Student: The binding site has a single tryptophan, on a helix of the target, an ASCH domain-containing protein from Lactobacillaceae. A 69-residue minibinder lies against it.

Target sequence: MNKKIIKAYWDKFLENKSPREDYPIGDITIFGGDPQTLAELVDNNTKTATTSAYDLYTETDYMPTVGDYNIILDANELPVCITKTLVTEVVPFNLVSAEHAYHEGEGDRSLKYWREVHEDFFTKEYAEAGKKFTEDMPCLCEVFVKAYDEANGDI

Starting binder: MTKKSEKTGESYAEKMAKLELIVEIKLEQFGNNIDKLIEEFEYLVKEENHPKLKRTYKRMLKEAKELKQ

A model of the two together, with the target as the first chain:
């Protein structure tokens, strides 16, 4: 991770902001699976939601927090855009909605596709932690909006 | 899908480097007043009922105290 590049990107974001408003830093995120494609989907406003395995959060993981501004990295760990977290909710895997799957923006945006991809992904993640994926595993569902990219500035 | 797996994405060291940078940026947002940042994290640790978020705040508190040294 190149801290100087990421820090400079954050500082650039703040240059255009009102000093009277708070812009709390959230997470510095690289997506699992296909991080390049997923970062591009966020950057083009196709992806406005994401899902993570709530049980697998450790003390080194930043927990998504409403109101935080997150730096999205691409596959090369270079900043692509900044998002603002709008909603967080813990939902069992088998109860994740078609609306949430649509806003994740992956594939054909169907719930069927979402379940196939995420079951595969979480099965691997749980196995790495010595655990088994189950249909009722708690999903941390996050909704966000792009707040900044360098080409367009503030959105 | 996102970011909570260890082996497909990030090592412990990479996760720690991110957390350290987040704490450094928060310090700047507190006017580079390390004591004020520590007080804030102590408050968050005390008041947070969410077990996993409390754990993250405890780690951030530890990182802030190390910066003070």
């Amino acid at each position: 991770m190149n801290k100087k590049i990421i820090k400079a990107y954050w500082d650039k974001f703040l240059e255009n902001k009102s000093p009277r408003e708070d812009y709390p830093i959230g997470d510095i995120t690289i997506f699992g699976g296909d991080p390049q494609t997923l970062a591009e989907l966020v950057d083009n406003n196709t992806k406005t939601a994401t899902t993570s395995a709530y049980d697998l959060y450790t003390e080194t993981d930043y927990m998504p927090t409403v109101g935080d501004y997150n730096i999205i990295l691409d596959a090369n760990e270079l900043p692509v855009c900044i998002t603002k977290t709008l909603v967080t909710e813990v939902v069992p895997f088998n109860l994740v909605s078609a609306e949430h799957a649509y806003h994740e923006g992956e594939g054909d945006r169907s719930l069927k596709y979402w379940r196939e991809v995420h079951e595969d992904f979480f099965t691997k993640e749980y196995a790495e932690a010595g655990k088994k994926f189950t249909e009722d595993m708690p999903c941390l569902c996050e909704v966000f909006v792009k707040a900044y990219d360098e080409a367009n500035g503030d959105i | 899908m996102t970011k909570k797996s260890e082996k497909t994405g990030e090592s412990y060291a990479e996760k720690m480097a991110k957390l350290e940078l987040i704490v450094e940026i928060k310090l700047e947002q507190f006017g580079n007043n390390i004591d004020k940042l520590i007080e804030e994290f102590e408050y968050l640790v005390k008041e947070e009922n969410h077990p996993k978020l409390k754990r993250t705040y405890k780690r951030m508190l530890k990182e802030a105290k190390e910066l003070k040294q």

Tutor: That is the target's Trp10, touched by the binder's Ile25. All structures and binding effects here are computed, not measured in a laboratory.

Student: What do Met1Phe and Glu14Gln do to the binder? Met1 packs on target Gly32, Val117, His118 and Phe121, while Glu14 sits near the like-charged target Glu77.

Tutor: Predicted affinity is essentially unchanged, so the start remains the running best. Phe1 keeps that packing and Gln14 hydrogen-bonds to Glu77, but some backbone hydrogen bonds at position 1 disappear, perhaps offsetting any gain.

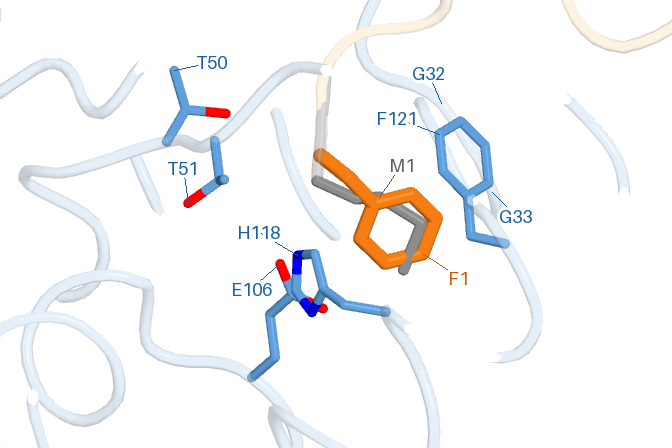
Met1Phe near target Gly32, His118 and Phe121, with the old side chain gray, the new one orange and target residues blue. The close-ups each come from a single predicted structure, whose polar contacts are dashed; the discussion ignores those that don't recur across predictions.

Student: What about Glu20Pro with Ile22Val, in the first helix? Glu20 forms a salt bridge with target Lys3, and Ile22 rests on target Ile28 and Tyr62.

Tutor: Predicted affinity falls sharply, and no reliable placement emerges. Proline probably disrupts the helix and valine offers less packing surface, but their effects cannot be separated.

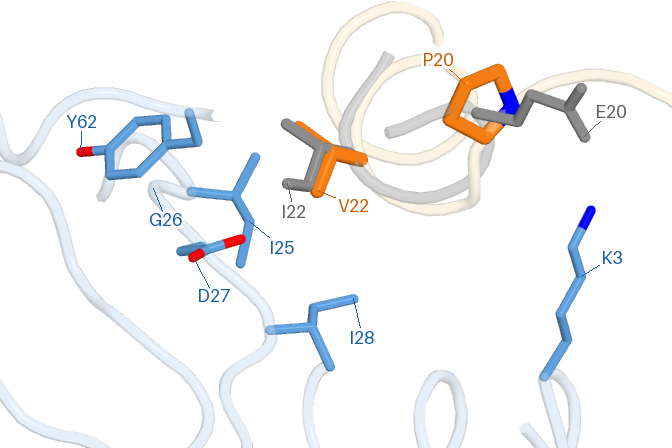
Glu20Pro and Ile22Val beside target Lys3, Ile28 and Tyr62.

Student: Suppose Ile22Tyr comes with Gln29Leu? Gln29 hydrogen-bonds to the backbone of target Tyr23.

Tutor: The modelled interface deteriorates badly. Tyr22 keeps Tyr62 but trades Ile28 for target Ile25, and Leu29 lies on target Arg20 and Glu21, unable to make the old hydrogen bond. The ring may be too bulky, since binder Lys26 also loses its backbone bond to the target.

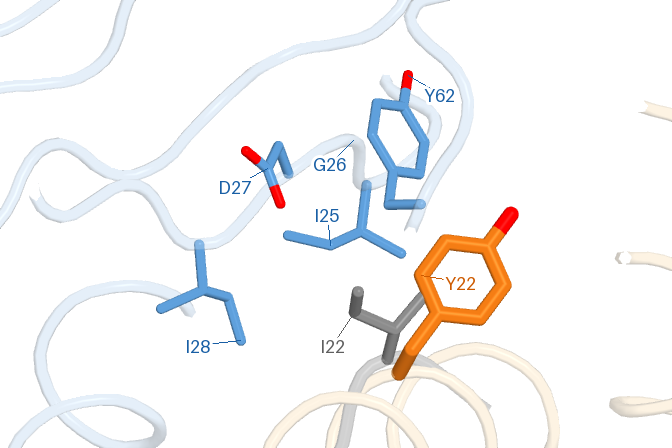
Ile22Tyr among target Ile25, Ile28 and Tyr62.

Student: And Lys26Trp with Lys52Arg? Lys26 packs on target Ile25 and bonds to its backbone; Lys52, in the third helix, touches target Tyr54, Asp55 and Met63.

Tutor: This pair is predicted to weaken binding greatly. Trp26 only grazes target Pro24 and Ile25, whereas Arg52 keeps Tyr54 and Met63 and bonds to the backbone of target Tyr57. Losing lysine's hold on Ile25 seems the likelier cause.

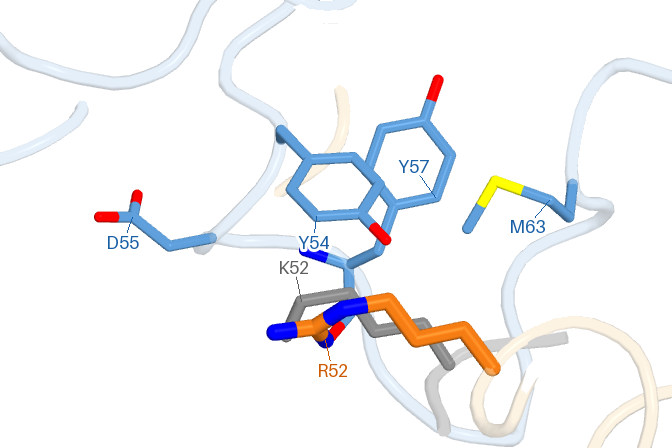
Lys52Arg near target Tyr54, Asp55, Tyr57 and Met63.

Student: How does Thr8Ser with Lys26Val fare? Thr8, in the binder's opening loop, only brushes target Glu128.

Tutor: It is expected to reduce affinity. Ser8 gains a hydrogen bond to Glu128, but Val26 scarcely reaches target Ile25, and binder Ile22 and Met60 leave Tyr62. Valine's short, nonpolar side chain probably cannot stand in for lysine.

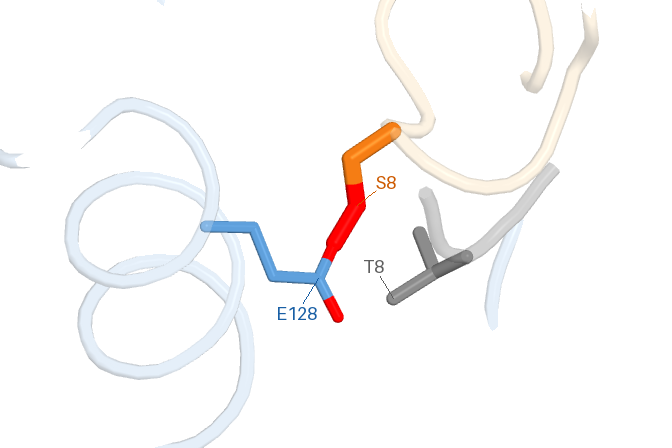
Thr8Ser beside target Glu128, with the old binder laid onto the new pose.

Student: Take Lys4Ser and Thr56Ser. Lys4 packs on target Tyr57 and forms a salt bridge with target Asp61, whose backbone accepts a hydrogen bond from Thr56.

Tutor: Predicted affinity holds about level. Ser4 has no lasting contact and Ser56 hardly touches the target, suggesting that neither original contact is essential.

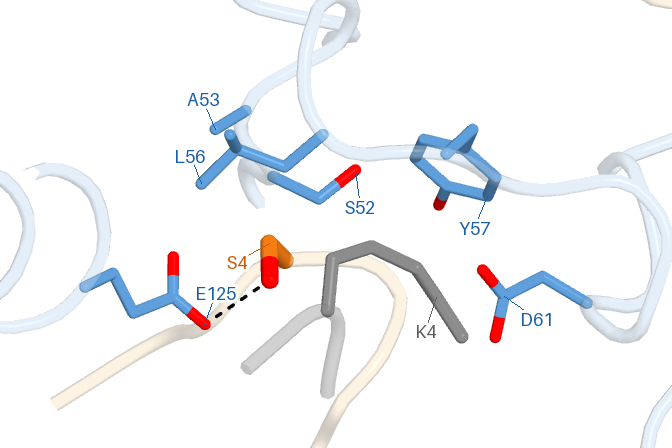
Lys4Ser near target Tyr57, Asp61 and Glu125.

Student: What of Lys3Arg with Ser5Arg? Binder Lys3 pairs with target Asp27 and Glu142, and Ser5 hydrogen-bonds to target Glu125 and Glu128.

Tutor: They are predicted to destabilize the complex. Arg3 forms salt bridges with target Asp61 and Glu125, and Arg5 with Glu142, but binder Met1 loses backbone bonds and Thr2 loses packing on target Thr51. The new pairings may pull the loop out of place.

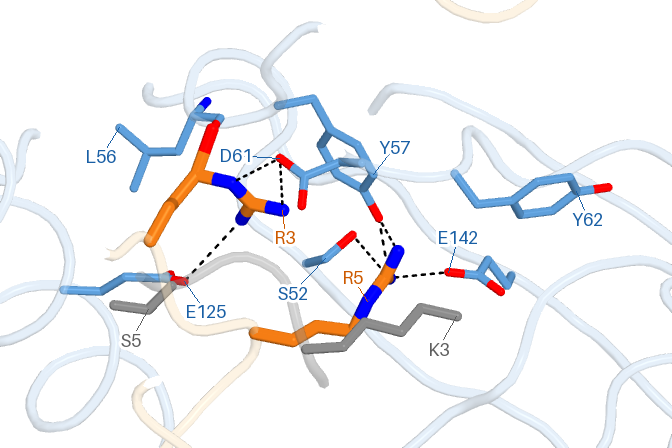
Lys3Arg and Ser5Arg near target Tyr57, Asp61, Glu125 and Glu142, with the old binder laid onto the new pose.

Student: And Ile22Ser with Lys26Trp, replacing the residues on target Ile28, Tyr62 and Ile25?

Tutor: Predicted affinity falls steeply, with no trustworthy docked arrangement. Serine is small and polar, so it probably leaves the hydrophobic patch uncovered, while tryptophan may again fail to replace lysine.

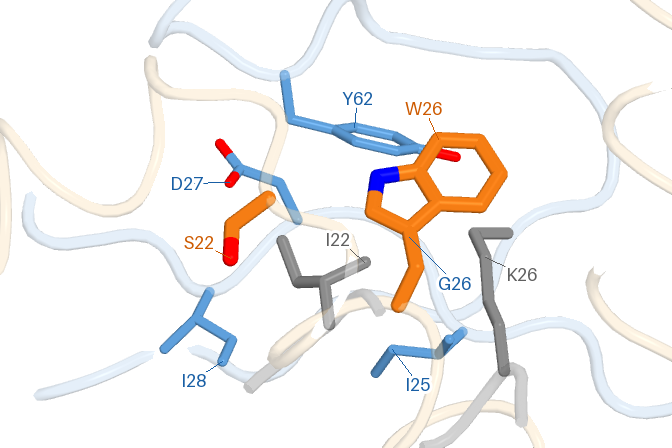
Ile22Ser and Lys26Trp near target Ile25, Ile28 and Tyr62, with the variant laid onto the earlier design's pose.

Student: What if Ser5Ala accompanies Ile22Tyr? Those positions face target Glu125 and Glu128, and Ile28 and Tyr62, respectively.

Tutor: The modelled interface deteriorates severely. Ala5 makes no steady contact, and Tyr22 again leaves Ile28 as Lys26 loses its backbone bond. The repeated pattern points toward tyrosine fitting poorly, though it never appears alone.

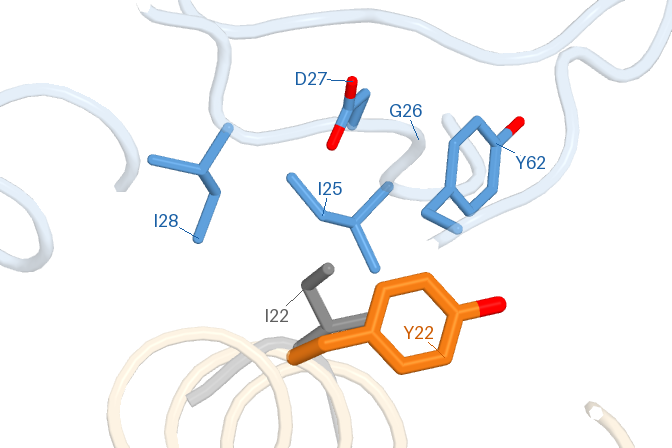
Ile22Tyr beside target Ile25, Gly26, Ile28 and Tyr62.

Student: Consider Lys4Met with Arg55Lys. Lys4 pairs with target Asp61; Arg55 packs on target Glu59 and bonds to the Tyr57 backbone.

Tutor: Predicted affinity barely moves. Met4 makes only glancing contacts, and Lys55 keeps just the Glu59 packing. Again, the Asp61 salt bridge from position 4 looks dispensable.

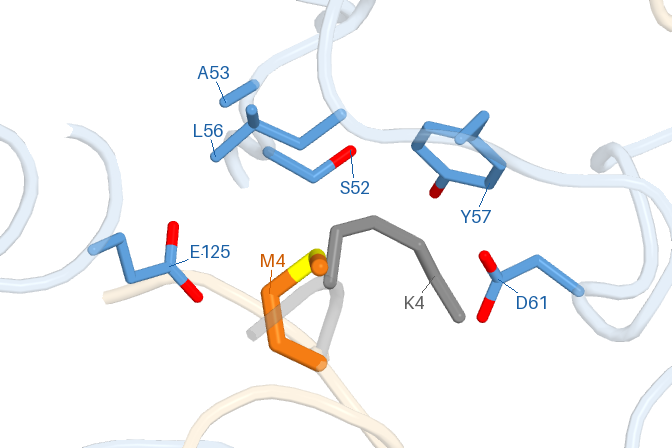
Lys4Met near target Tyr57, Asp61 and Glu125.

Student: Then Glu20Ser with Lys52Pro? Glu20 pairs with target Lys3, and Lys52 lies on target Tyr54, Asp55 and Met63.

Tutor: That is predicted to weaken binding. Ser20 still hydrogen-bonds to Lys3, without the charge attraction, and Pro52 keeps Tyr54 and Met63 but loses Asp55. The lost salt bridge or proline straining the helix could each be responsible.

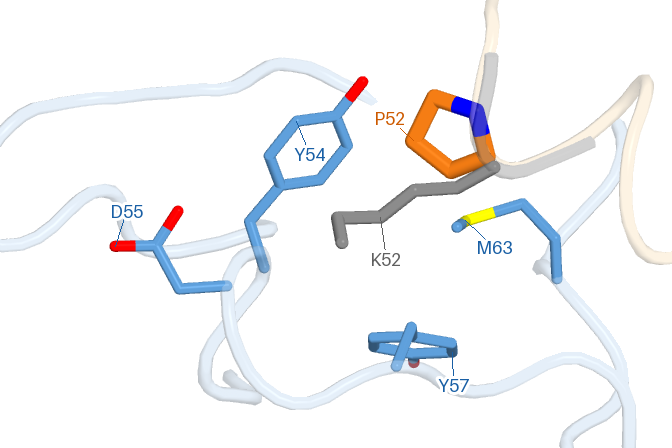
Lys52Pro near target Tyr54, Asp55 and Met63.

Student: What happens with Met1Pro and Leu53Gln? Met1 sits against target His118 and Phe121, and Leu53 packs on target Met63.

Tutor: The modelled interface improves, and this becomes the running best. Pro1 keeps His118 and Phe121 and bonds backbone to backbone with target Gly32. Gln53 still packs on Met63, adding hydrogen bonds to its backbone and to target Thr65. Glutamine may suit this partly polar edge, though either mutation could supply the gain.

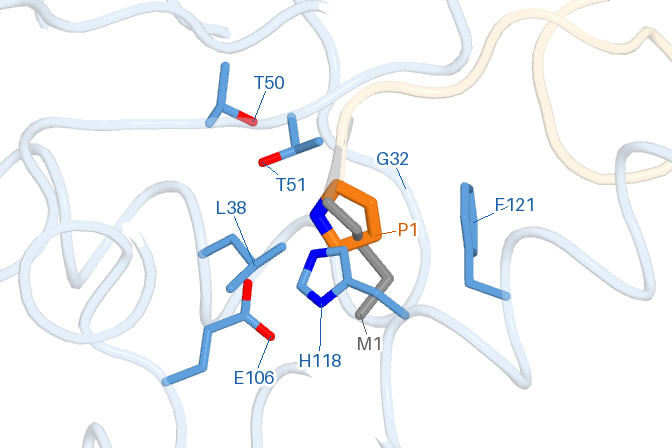
Met1Pro near target Gly32, His118 and Phe121.

Student: On that background, what about Glu6Ala and Thr56Ala? Glu6 skims target Glu128; Thr56 now touches target Tyr62 and bonds to the backbones of Glu59 and Asp61.

Tutor: Predicted affinity stays much the same, so neither is kept. Both alanines touch the target only lightly. As with serine earlier, position 56 seems able to give up its hydrogen bonds.

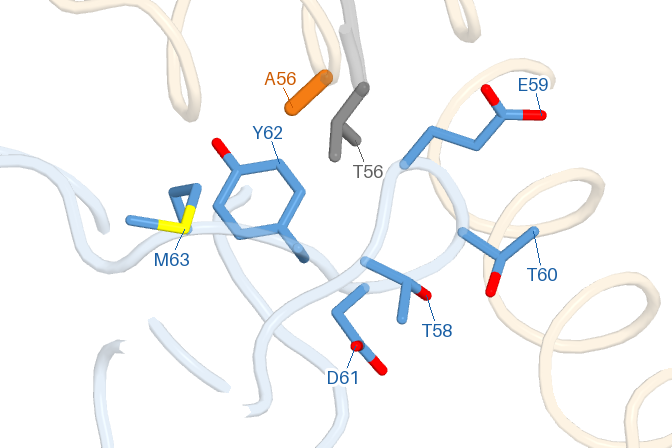
Thr56Ala near target Glu59, Asp61, Tyr62 and Met63.

Student: And Thr8Phe with Arg55Lys? Here Thr8's backbone bonds to target Glu128, and Arg55 packs on target Glu59.

Tutor: No clear change in affinity is predicted, and the running best stands. Both contacts persist, and Phe8 spreads over target Phe121, Lys124, Glu125 and Glu128. The contacts don't explain why that extra packing brings nothing.

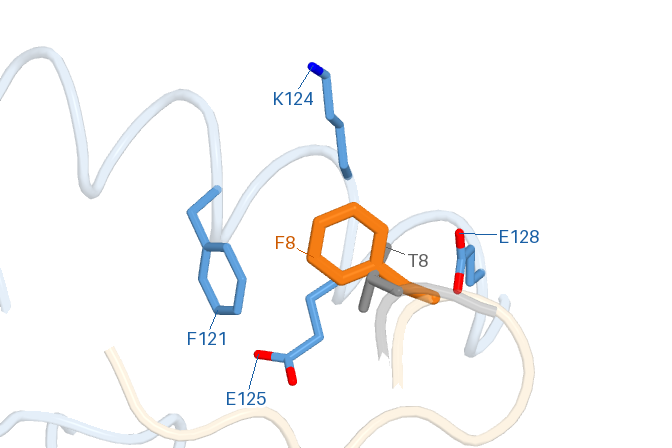
Thr8Phe against target Phe121, Lys124, Glu125 and Glu128.

Student: How about Lys18Arg with Lys52His? Lys18 packs on target Met1 and Ile28 and bonds to the Ile28 backbone; Lys52 now touches only target Tyr54.

Tutor: These are expected to enhance affinity, and both join the running best. Arg18 keeps its hold on Ile28 and packs on target Ile30 instead of Met1. His52 packs on target Tyr54 and Tyr57 and bonds to the Tyr54 backbone. Both combine a flat surface with hydrogen bonding, which may suit these spots, but they share the credit.

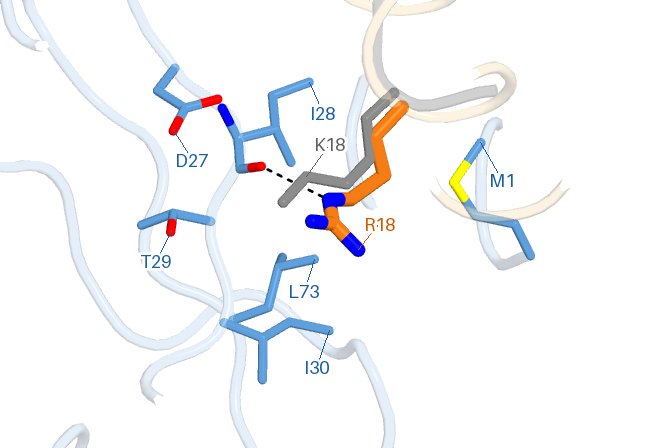
Lys18Arg near target Met1, Ile28 and Ile30.

Student: What do Lys3Gln and Glu28Gln do? Binder Lys3 now only grazes the target, while Glu28 pairs with target Lys7 but sits near the like-charged Asp11.

Tutor: The modelled interface is about as good as before, so neither is retained. Gln3 packs on target Phe121, and Gln28 just brushes Asp11. Removing an attraction and a repulsion together may cancel out.

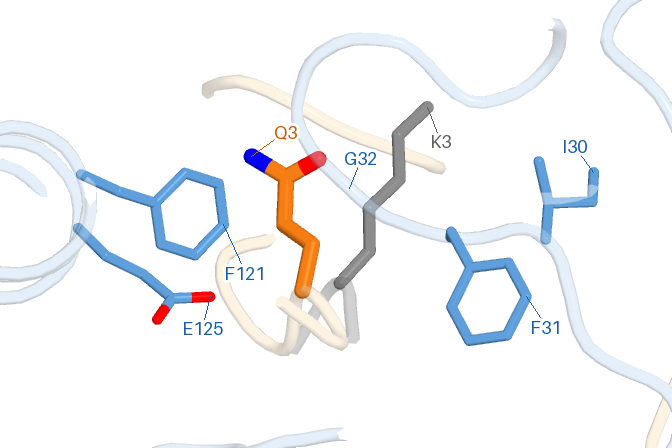
Lys3Gln near target Phe31, Gly32, Phe121 and Glu125.

Student: Which design is best overall?

Tutor: The one carrying Met1Pro, Lys18Arg, Lys52His and Leu53Gln. It is predicted to strengthen binding over the start, with a confidently modelled interface.

Final sequence: PTKKSEKTGESYAEKMARLELIVEIKLEQFGNNIDKLIEEFEYLVKEENHPHQKRTYKRMLKEAKELKQ

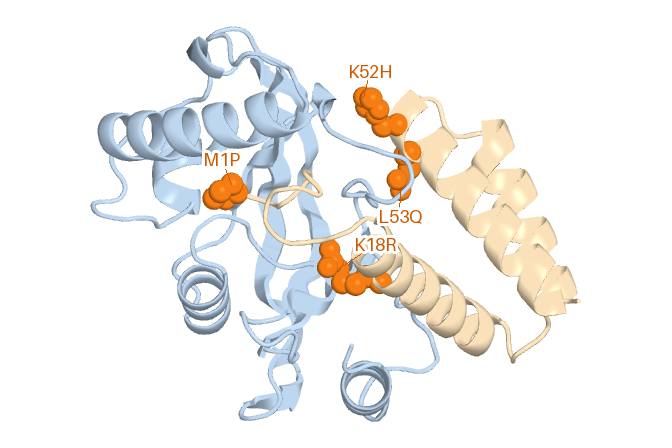
The whole final complex, with the target pale blue, the binder pale orange and side chains differing from the start as orange spheres.

Student: So what does this target want from a binder?

Tutor: The predictions favor a first helix with hydrophobic Leu21, Ile22 and Ile25 covering target Ile28, Tyr62 and Trp10, flanked by Arg18 and Lys26 bonding to the target's backbone. Every design altering position 22 or 26 fares worse, although always with a second mutation.

In the third helix, they favor side chains that both pack and hydrogen-bond: His52 at target Tyr54 and Tyr57, and Gln53 at Met63. At the binder's tip, compact Pro1 fits against target His118 and Phe121. Positions 4, 55 and 56 appear tolerant.

They argue against shrinking or enlarging Ile22, putting tryptophan or valine at 26, placing proline at helical positions 20 or 52, and pairing arginines at 3 and 5 in the opening loop.